User: The target is a bacterial Cro/Cl family transcriptional regulator: MKLNLKRIKAERIANGLTQADVAEALKITRSSYALRENGHTNWTIDNLTSFCKLIGLGPNEIGIFFLDNPFERSNKAG

The starting antibody Fv, numbered sequentially along each chain, is: VH: QVQLQQSGAELVKPGASVKISCKASGYTFDDEVMNWVKQRPGKGLEWIGQIFPEFDIINYNGKFKGKATLTADKSSSTAYMQFSSLTSEDSAVYFCARQDDGIFEAMDYWGQGTTLTVSS VL: DIQMTQTTSSLSASLGDRVSISCRASQDIGYDLNWYQQKPDGTVKLLIHYASTLQSGVPSRFSGSGFGTDYSLTITNLEQEDIATYFCQQGYRALYTFGAGTKLEIK

In silico complex, binder last:
Amino acid sequence: MKLNLKRIKAERIANGLTQADVAEALKITRSSYALRENGHTNWTIDNLTSFCKLIGLGPNEIGIFFLDNPFERSNKAG
Amino acid sequence: QVQLQQSGAELVKPGASVKISCKASGYTFDDEVMNWVKQRPGKGLEWIGQIFPEFDIINYNGKFKGKATLTADKSSSTAYMQFSSLTSEDSAVYFCARQDDGIFEAMDYWGQGTTLTVSS
Amino acid sequence: DIQMTQTTSSLSASLGDRVSISCRASQDIGYDLNWYQQKPDGTVKLLIHYASTLQSGVPSRFSGSGFGTDYSLTITNLEQEDIATYFCQQGYRALYTFGAGTKLEIK
């Protein structure tokens, strides 16, 4: 299971957040956040959980950030 | 080599609309945020907004909401900024500038600028 | 909104001089301060990001320093090509804001 870093970046931008905003919420440095967003450092579960909370997503919605998520989005029609 | 080529100067009347283009080359257009910046003489630089083309995600400076519309055409690697209901306050040079999130959202490449003159 | 202040609007210096251009933020922005150069023909390029990190291809006579609210851009051994206006910009909050610019002239 692989983390979709472009989706994370997209959700940050959609919520009007800078990398500094997210770093503050995750309680890491801005440099540490940038390394995670560009793939040089792995995200922890705590990082991802805090990010979801920041952008208003519940724990059951964390799957949208994984490339092989089995759930379809509610706005897609079959 | 990253290049941002903007459309040419515009001379328009108040109340008109204009669409400024910014054609990108030398990188994957969809993957990077494009910013738009206004420069008036003596007024400095103002950030208008940004677009992330991969997902069509747009953030505006609230001052420019309803005035500017940002779009992108991924197939032509071109960002657009459209103004409506132009006034003399909109006369300025407008830049597109690529954002590189690997260097902390700095604007690492800029277009040459497009001069917009709104004259009655 | 975070205001960026460059109190010196213009600066004259001689070839070979060392100059410093100041920038102050209205609140703590850490290292999230960028410097841009706008040449007389209007072209803009990024010189320094994250307060002190020099962009590739920028001469080493350019340097940046600062943290929190006070920042400076230093140019040593001034050359004719350094005639430009220099802007600081904060990347800390999404309403990105710029200083008014400092125009450097060589006498």

Advisor: All structures and binding effects here, however plausible, are computed rather than measured.

User: Tell me whether heavy-chain F104Q with light-chain Y50R affects binding.

Advisor: It doesn't appear to in the predictions. In CDR-H3, F104 lies against target R30, S31 and A34, whereas glutamine makes no lasting contact. In CDR-L2, Y50 hydrogen-bonds to target S31, whereas arginine puts a like charge near R30. The contacts don't explain why these losses cost so little.

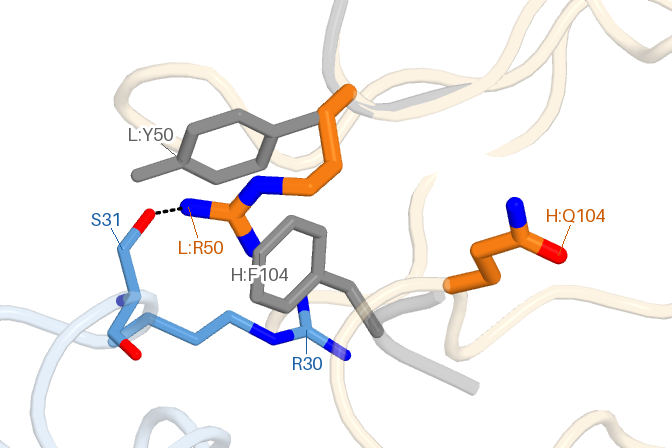
Heavy-chain F104Q and light-chain Y50R near target R30 and S31, with old side chains gray (overlaid on the new pose), new ones orange and target residues blue. Throughout, dashed lines are the polar contacts of just the one model drawn; the description keeps to bonds found in a majority of the models.

User: Would heavy-chain F52R plus E105K bind weaker than the running best, or stronger?

Advisor: Much weaker, the predictions say, with no reliable pose. F52 in CDR-H2 covers target K9, A10 and I13, and E105 in CDR-H3 forms salt bridges with target R12 and R30. Both swaps bring positive charge to a positive surface, so either could be responsible.

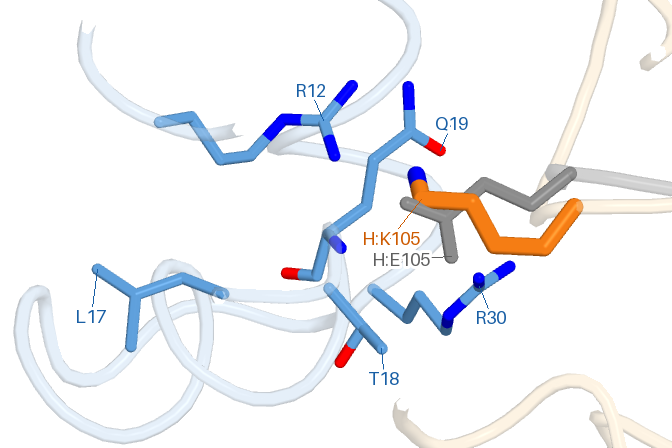
Heavy-chain E105K, overlaid on the earlier pose, near target R12, Q19 and R30.

User: Is heavy-chain F52I worth pursuing for binding?

Advisor: No, it is predicted to bind worse, and its placement is uncertain. Isoleucine stays hydrophobic, so the helical patch at target K9, A10 and I13 probably needs the ring's broad, flat shape too.

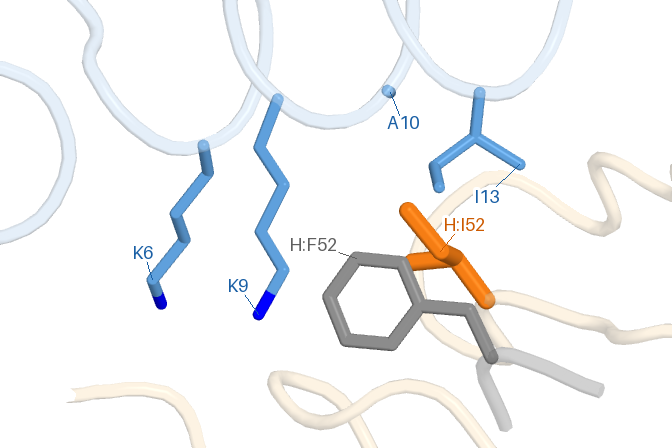
Heavy-chain F52I beside target K9, A10 and I13.

User: Briefly: light-chain Y50F and binding?

Advisor: No predicted effect. Removing the hydroxyl ends the hydrogen bond to target S31, and the ring rests against R30 instead, apparently an even trade.

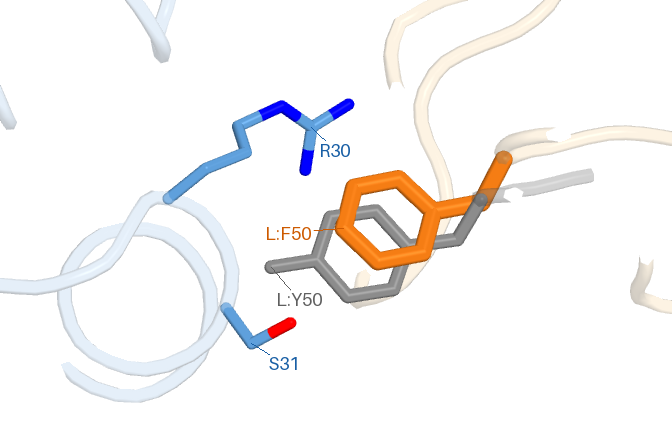
Light-chain Y50F beside target R30 and S31.

User: Would you keep light-chain G91T or drop it?

Advisor: Keep it; predicted binding improves, making this the running best. This CDR-L3 position retains its backbone hydrogen bond to target R30, and threonine adds another through its side chain. That plausibly outweighs heavy-chain D101 no longer nestling against target K9.

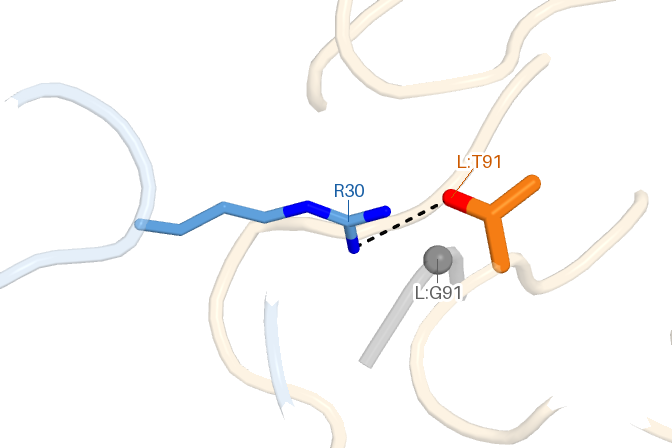
Light-chain G91T beside target R30.

User: Would heavy-chain N59Y with D101I make the binder better?

Advisor: Probably not; it looks worse in the model. In CDR-H2, N59 only grazes target I13 and G16, while tyrosine settles onto G16. In CDR-H3, however, isoleucine forfeits D101's salt bridges to target K9 and R12 and its backbone bond to Q19. Light-chain T91 also loses hold of target R30. I suspect the missing charge, though neither swap is isolated.

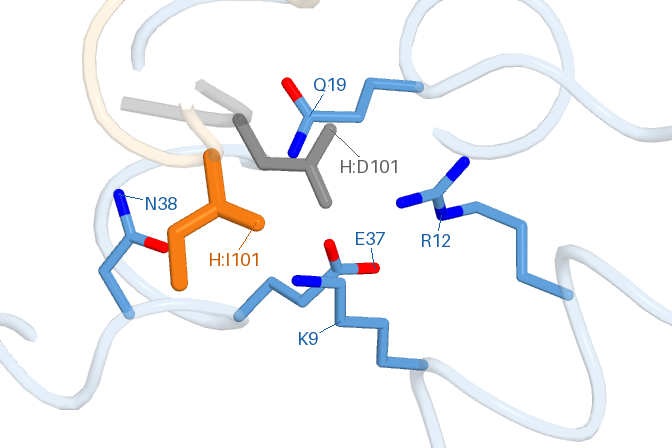
Heavy-chain D101I near target K9, R12, Q19 and E37.

User: Tell me whether heavy-chain F104G affects binding.

Advisor: It seems to: predicted binding improves, and the swap joins the running best. Glycine gives up the ring's contacts and just brushes target Q19 and R30. Elsewhere, heavy-chain N59 gains a hydrogen bond to target I13's backbone and light-chain Y50 meets R30, while some packing on target K6 and R7 goes. Less bulk or more flexibility may let the loops seat better.

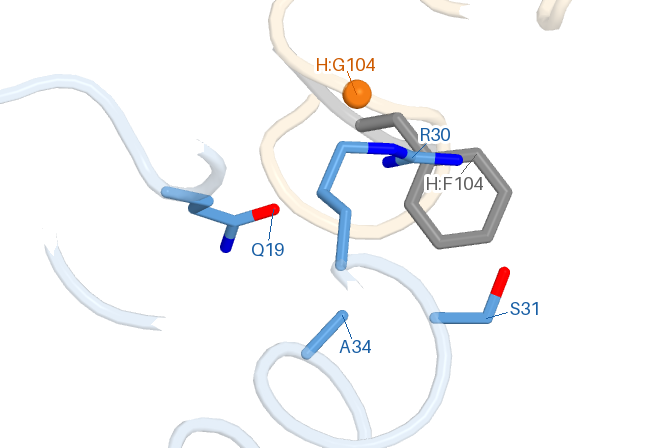
Heavy-chain F104G near target Q19, R30, S31 and A34.

User: On this background, would light-chain Y50F bind weaker or stronger?

Advisor: Probably neither; the predictions are roughly equal. Tyrosine already leans on target R30, and phenylalanine touches both R30 and S31. The hydroxyl again seems dispensable, but Y50 stays.

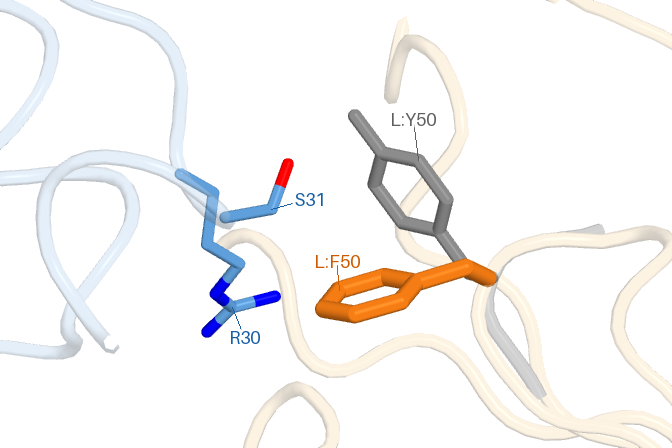
Light-chain Y50F against target R30 and S31.

User: Is heavy-chain G104L worth pursuing?

Advisor: No, modelled binding is worse. Leucine finds no stable contact where glycine skims target Q19 and R30. Like the comparison with phenylalanine, this suggests the loop does better without bulk here.

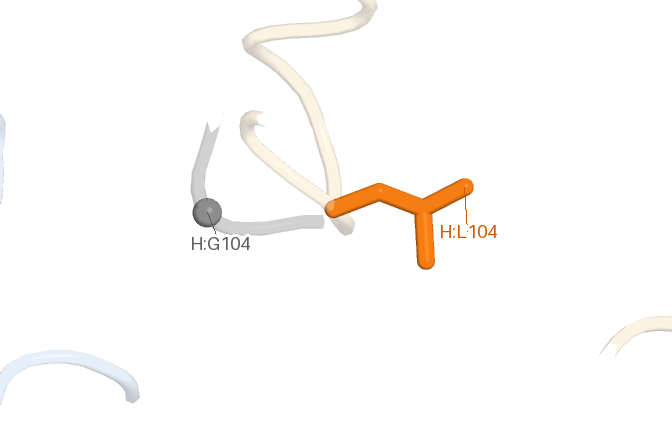
Heavy-chain G104L, with the old binder overlaid on the new pose and no target residue close enough to draw.

User: Briefly: heavy-chain D101G with light-chain Y92Q?

Advisor: It impairs predicted binding. Glycine retains the backbone bond to target Q19 but loses the salt bridges to K9 and R12. In CDR-L3, glutamine retains the backbone bond to target T18 but loses tyrosine's packing on A20 and hydrogen bond to E24. Either loss could matter.

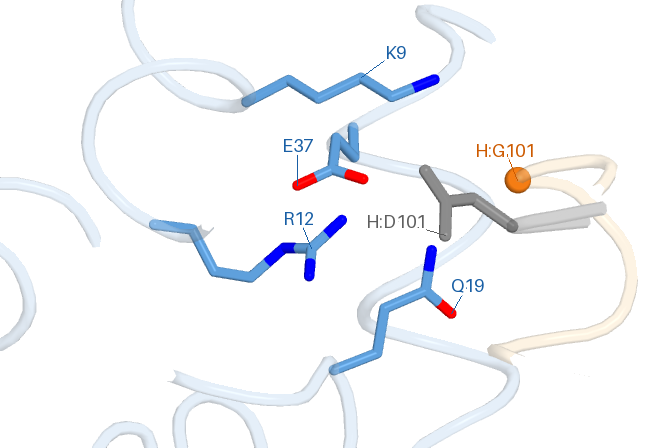
Heavy-chain D101G near target K9, R12, Q19 and E37.

User: Would you keep light-chain Y92K or drop it?

Advisor: Either way; computed binding doesn't shift, so the running best stands. Lysine preserves only the backbone bond to target T18. Its charge, near acidic target E24, may offset losing tyrosine's contacts, although no salt bridge appears.

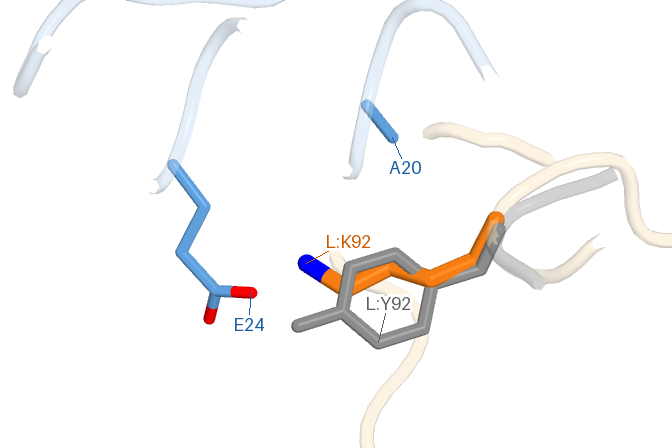
Light-chain Y92K near target A20 and E24.

User: Would heavy-chain D101N with light-chain R93S make the binder better?

Advisor: Probably not; the prediction is far worse and yields no dependable pose. Asparagine has aspartate's shape without the charge that pairs with target K9 and R12. Serine removes the CDR-L3 arginine that pairs with target D21 and E24. Losing both sets of salt bridges is the likely cause, but their shares can't be separated.

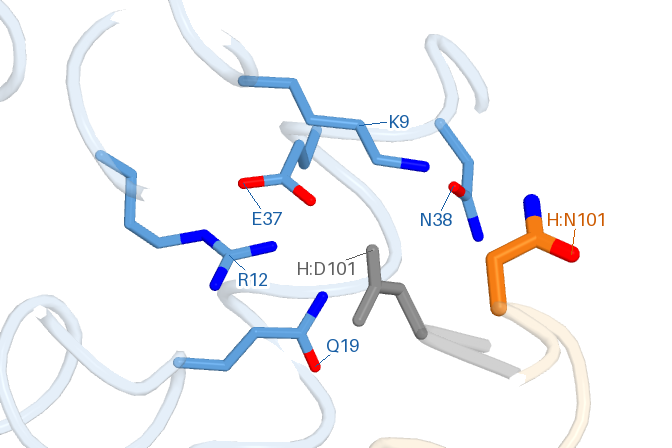
Heavy-chain D101N, overlaid on the earlier pose, near target K9, R12, Q19 and E37.

User: Tell me whether light-chain Y92G affects binding.

Advisor: It seems to: predicted binding weakens. The backbone bond to target T18 survives, but the A20 and E24 contacts go, and heavy-chain I57 and N59 lose contacts with target A10 and I13. Unlike lysine, glycine offers neither reach nor charge in return, which may explain the difference.

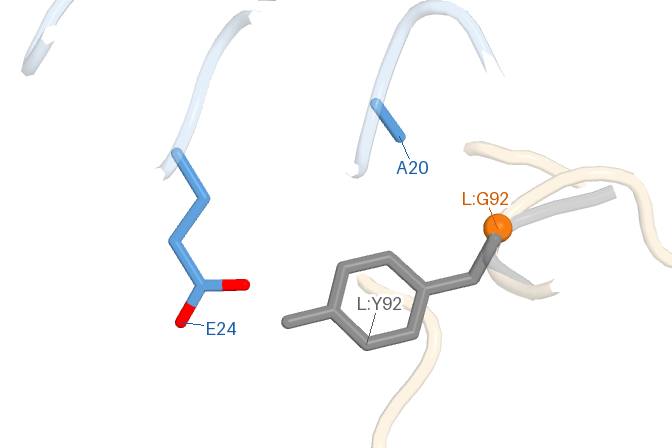
Light-chain Y92G near target A20 and E24.

User: Would light-chain D32L plus Y92R bind weaker or stronger?

Advisor: Stronger, by prediction, so both enter the running best. In CDR-L1, leucine replaces aspartate's salt bridge to target R30 with packing against that residue. R92 keeps the contacts with target T18 and A20 and forms salt bridges to both D21 and E24. Heavy-chain D101's bond to target Q19 and light-chain Y50's contact with R30 disappear. Arginine suits the acidic patch, but the gain belongs to the pair.

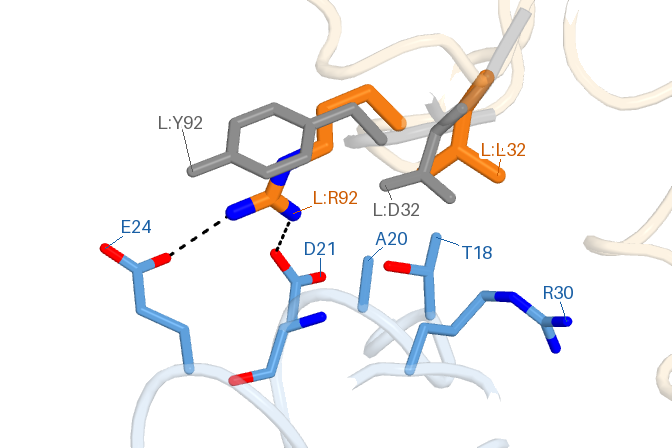
Light-chain Y92R and D32L near target T18, A20, D21, E24 and R30.

User: Is heavy-chain G102H with light-chain A94L worth pursuing?

Advisor: Not for binding; the prediction is essentially unchanged. In CDR-H3, glycine hardly reaches target R30, while histidine touches and hydrogen-bonds to N38. In CDR-L3, leucine sits on target G16 just as alanine does. The added contact brings no evident benefit, so neither swap is kept.

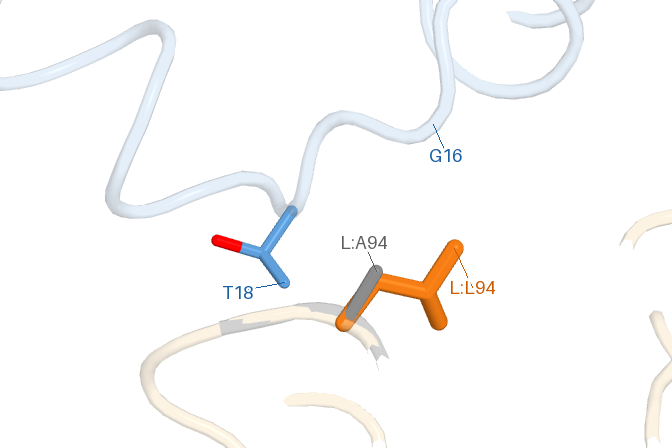
Light-chain A94L near target G16 and T18.

User: Briefly: light-chain R92K and binding?

Advisor: It impairs predicted binding, despite extra packing elsewhere. Lysine still contacts target T18 and A20 and pairs with E24, but loses D21. Arginine's wider guanidinium group probably spans the two carboxylates better than a single amine can.

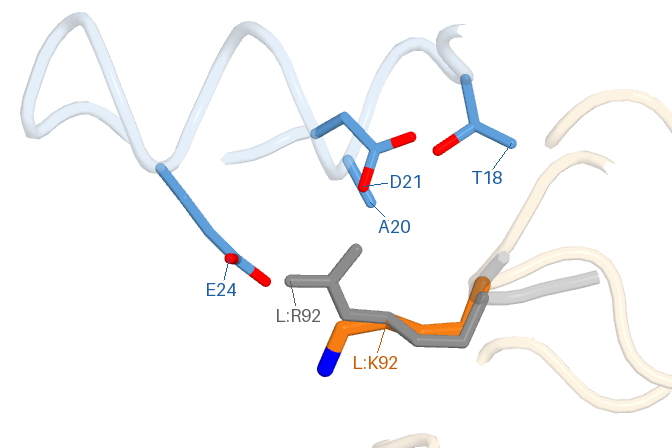
Light-chain R92K near target T18, A20, D21 and E24.

User: Would you keep heavy-chain G102R or drop it?

Advisor: Either way; modelled binding holds level, so glycine stays. Arginine merely grazes target R30 and N38, adding little to glycine's faint contact with R30. This position appears tolerant.

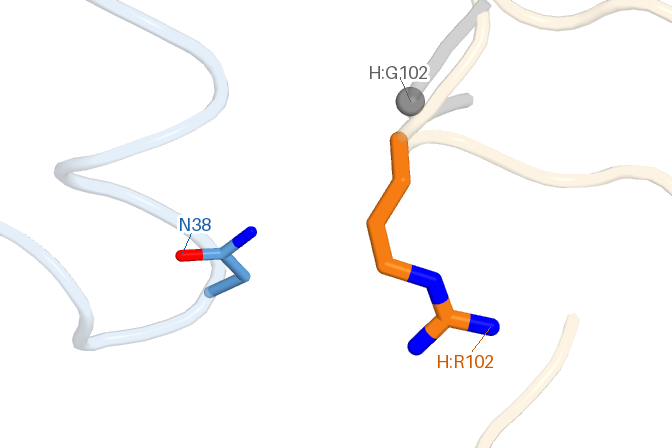
Heavy-chain G102R near target N38.

User: Which design is best overall?

Advisor: The one carrying heavy-chain F104G and light-chain D32L, G91T and Y92R. It has a confident pose and is predicted to bind far better than the start: VH: QVQLQQSGAELVKPGASVKISCKASGYTFDDEVMNWVKQRPGKGLEWIGQIFPEFDIINYNGKFKGKATLTADKSSSTAYMQFSSLTSEDSAVYFCARQDDGIGEAMDYWGQGTTLTVSS VL: DIQMTQTTSSLSASLGDRVSISCRASQDIGYLLNWYQQKPDGTVKLLIHYASTLQSGVPSRFSGSGFGTDYSLTITNLEQEDIATYFCQQTRRALYTFGAGTKLEIK

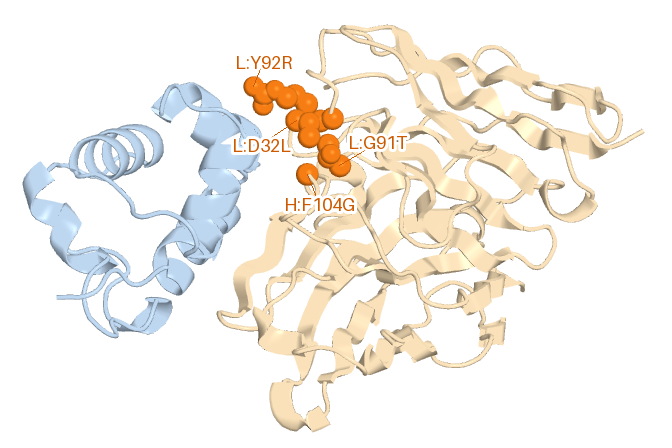
The final complex, with the target pale blue, the binder pale orange and side chains that differ from the start as orange spheres.

User: What does this target want from a binder?

Advisor: The predictions favor hydrophobic cover over the target helix bearing A10, I13 and A14, supplied by heavy-chain F52, F55 and I57, with an aromatic ring at 52. They also favor matching two charged patches: acidic heavy-chain D101 and E105 for target K9 and R12, and light-chain R92 and R93 for target D21 and E24. The evidence for D101, E105 and R93 comes only from paired swaps.

Around target R30, they favor glycine at heavy-chain 104 and threonine at light-chain 91, although threonine's hydrogen bonds are not evident in the final model. Leucine fits at light-chain 32, at least alongside R92. Light-chain 50 and 94 and heavy-chain 102 tolerate the swaps tried without gain.

The predictions argue against neutralizing or reversing the paired charges, replacing the ring at heavy-chain 52, putting a bulky hydrophobic residue at heavy-chain 104, or trading light-chain R92 for lysine or a very small residue.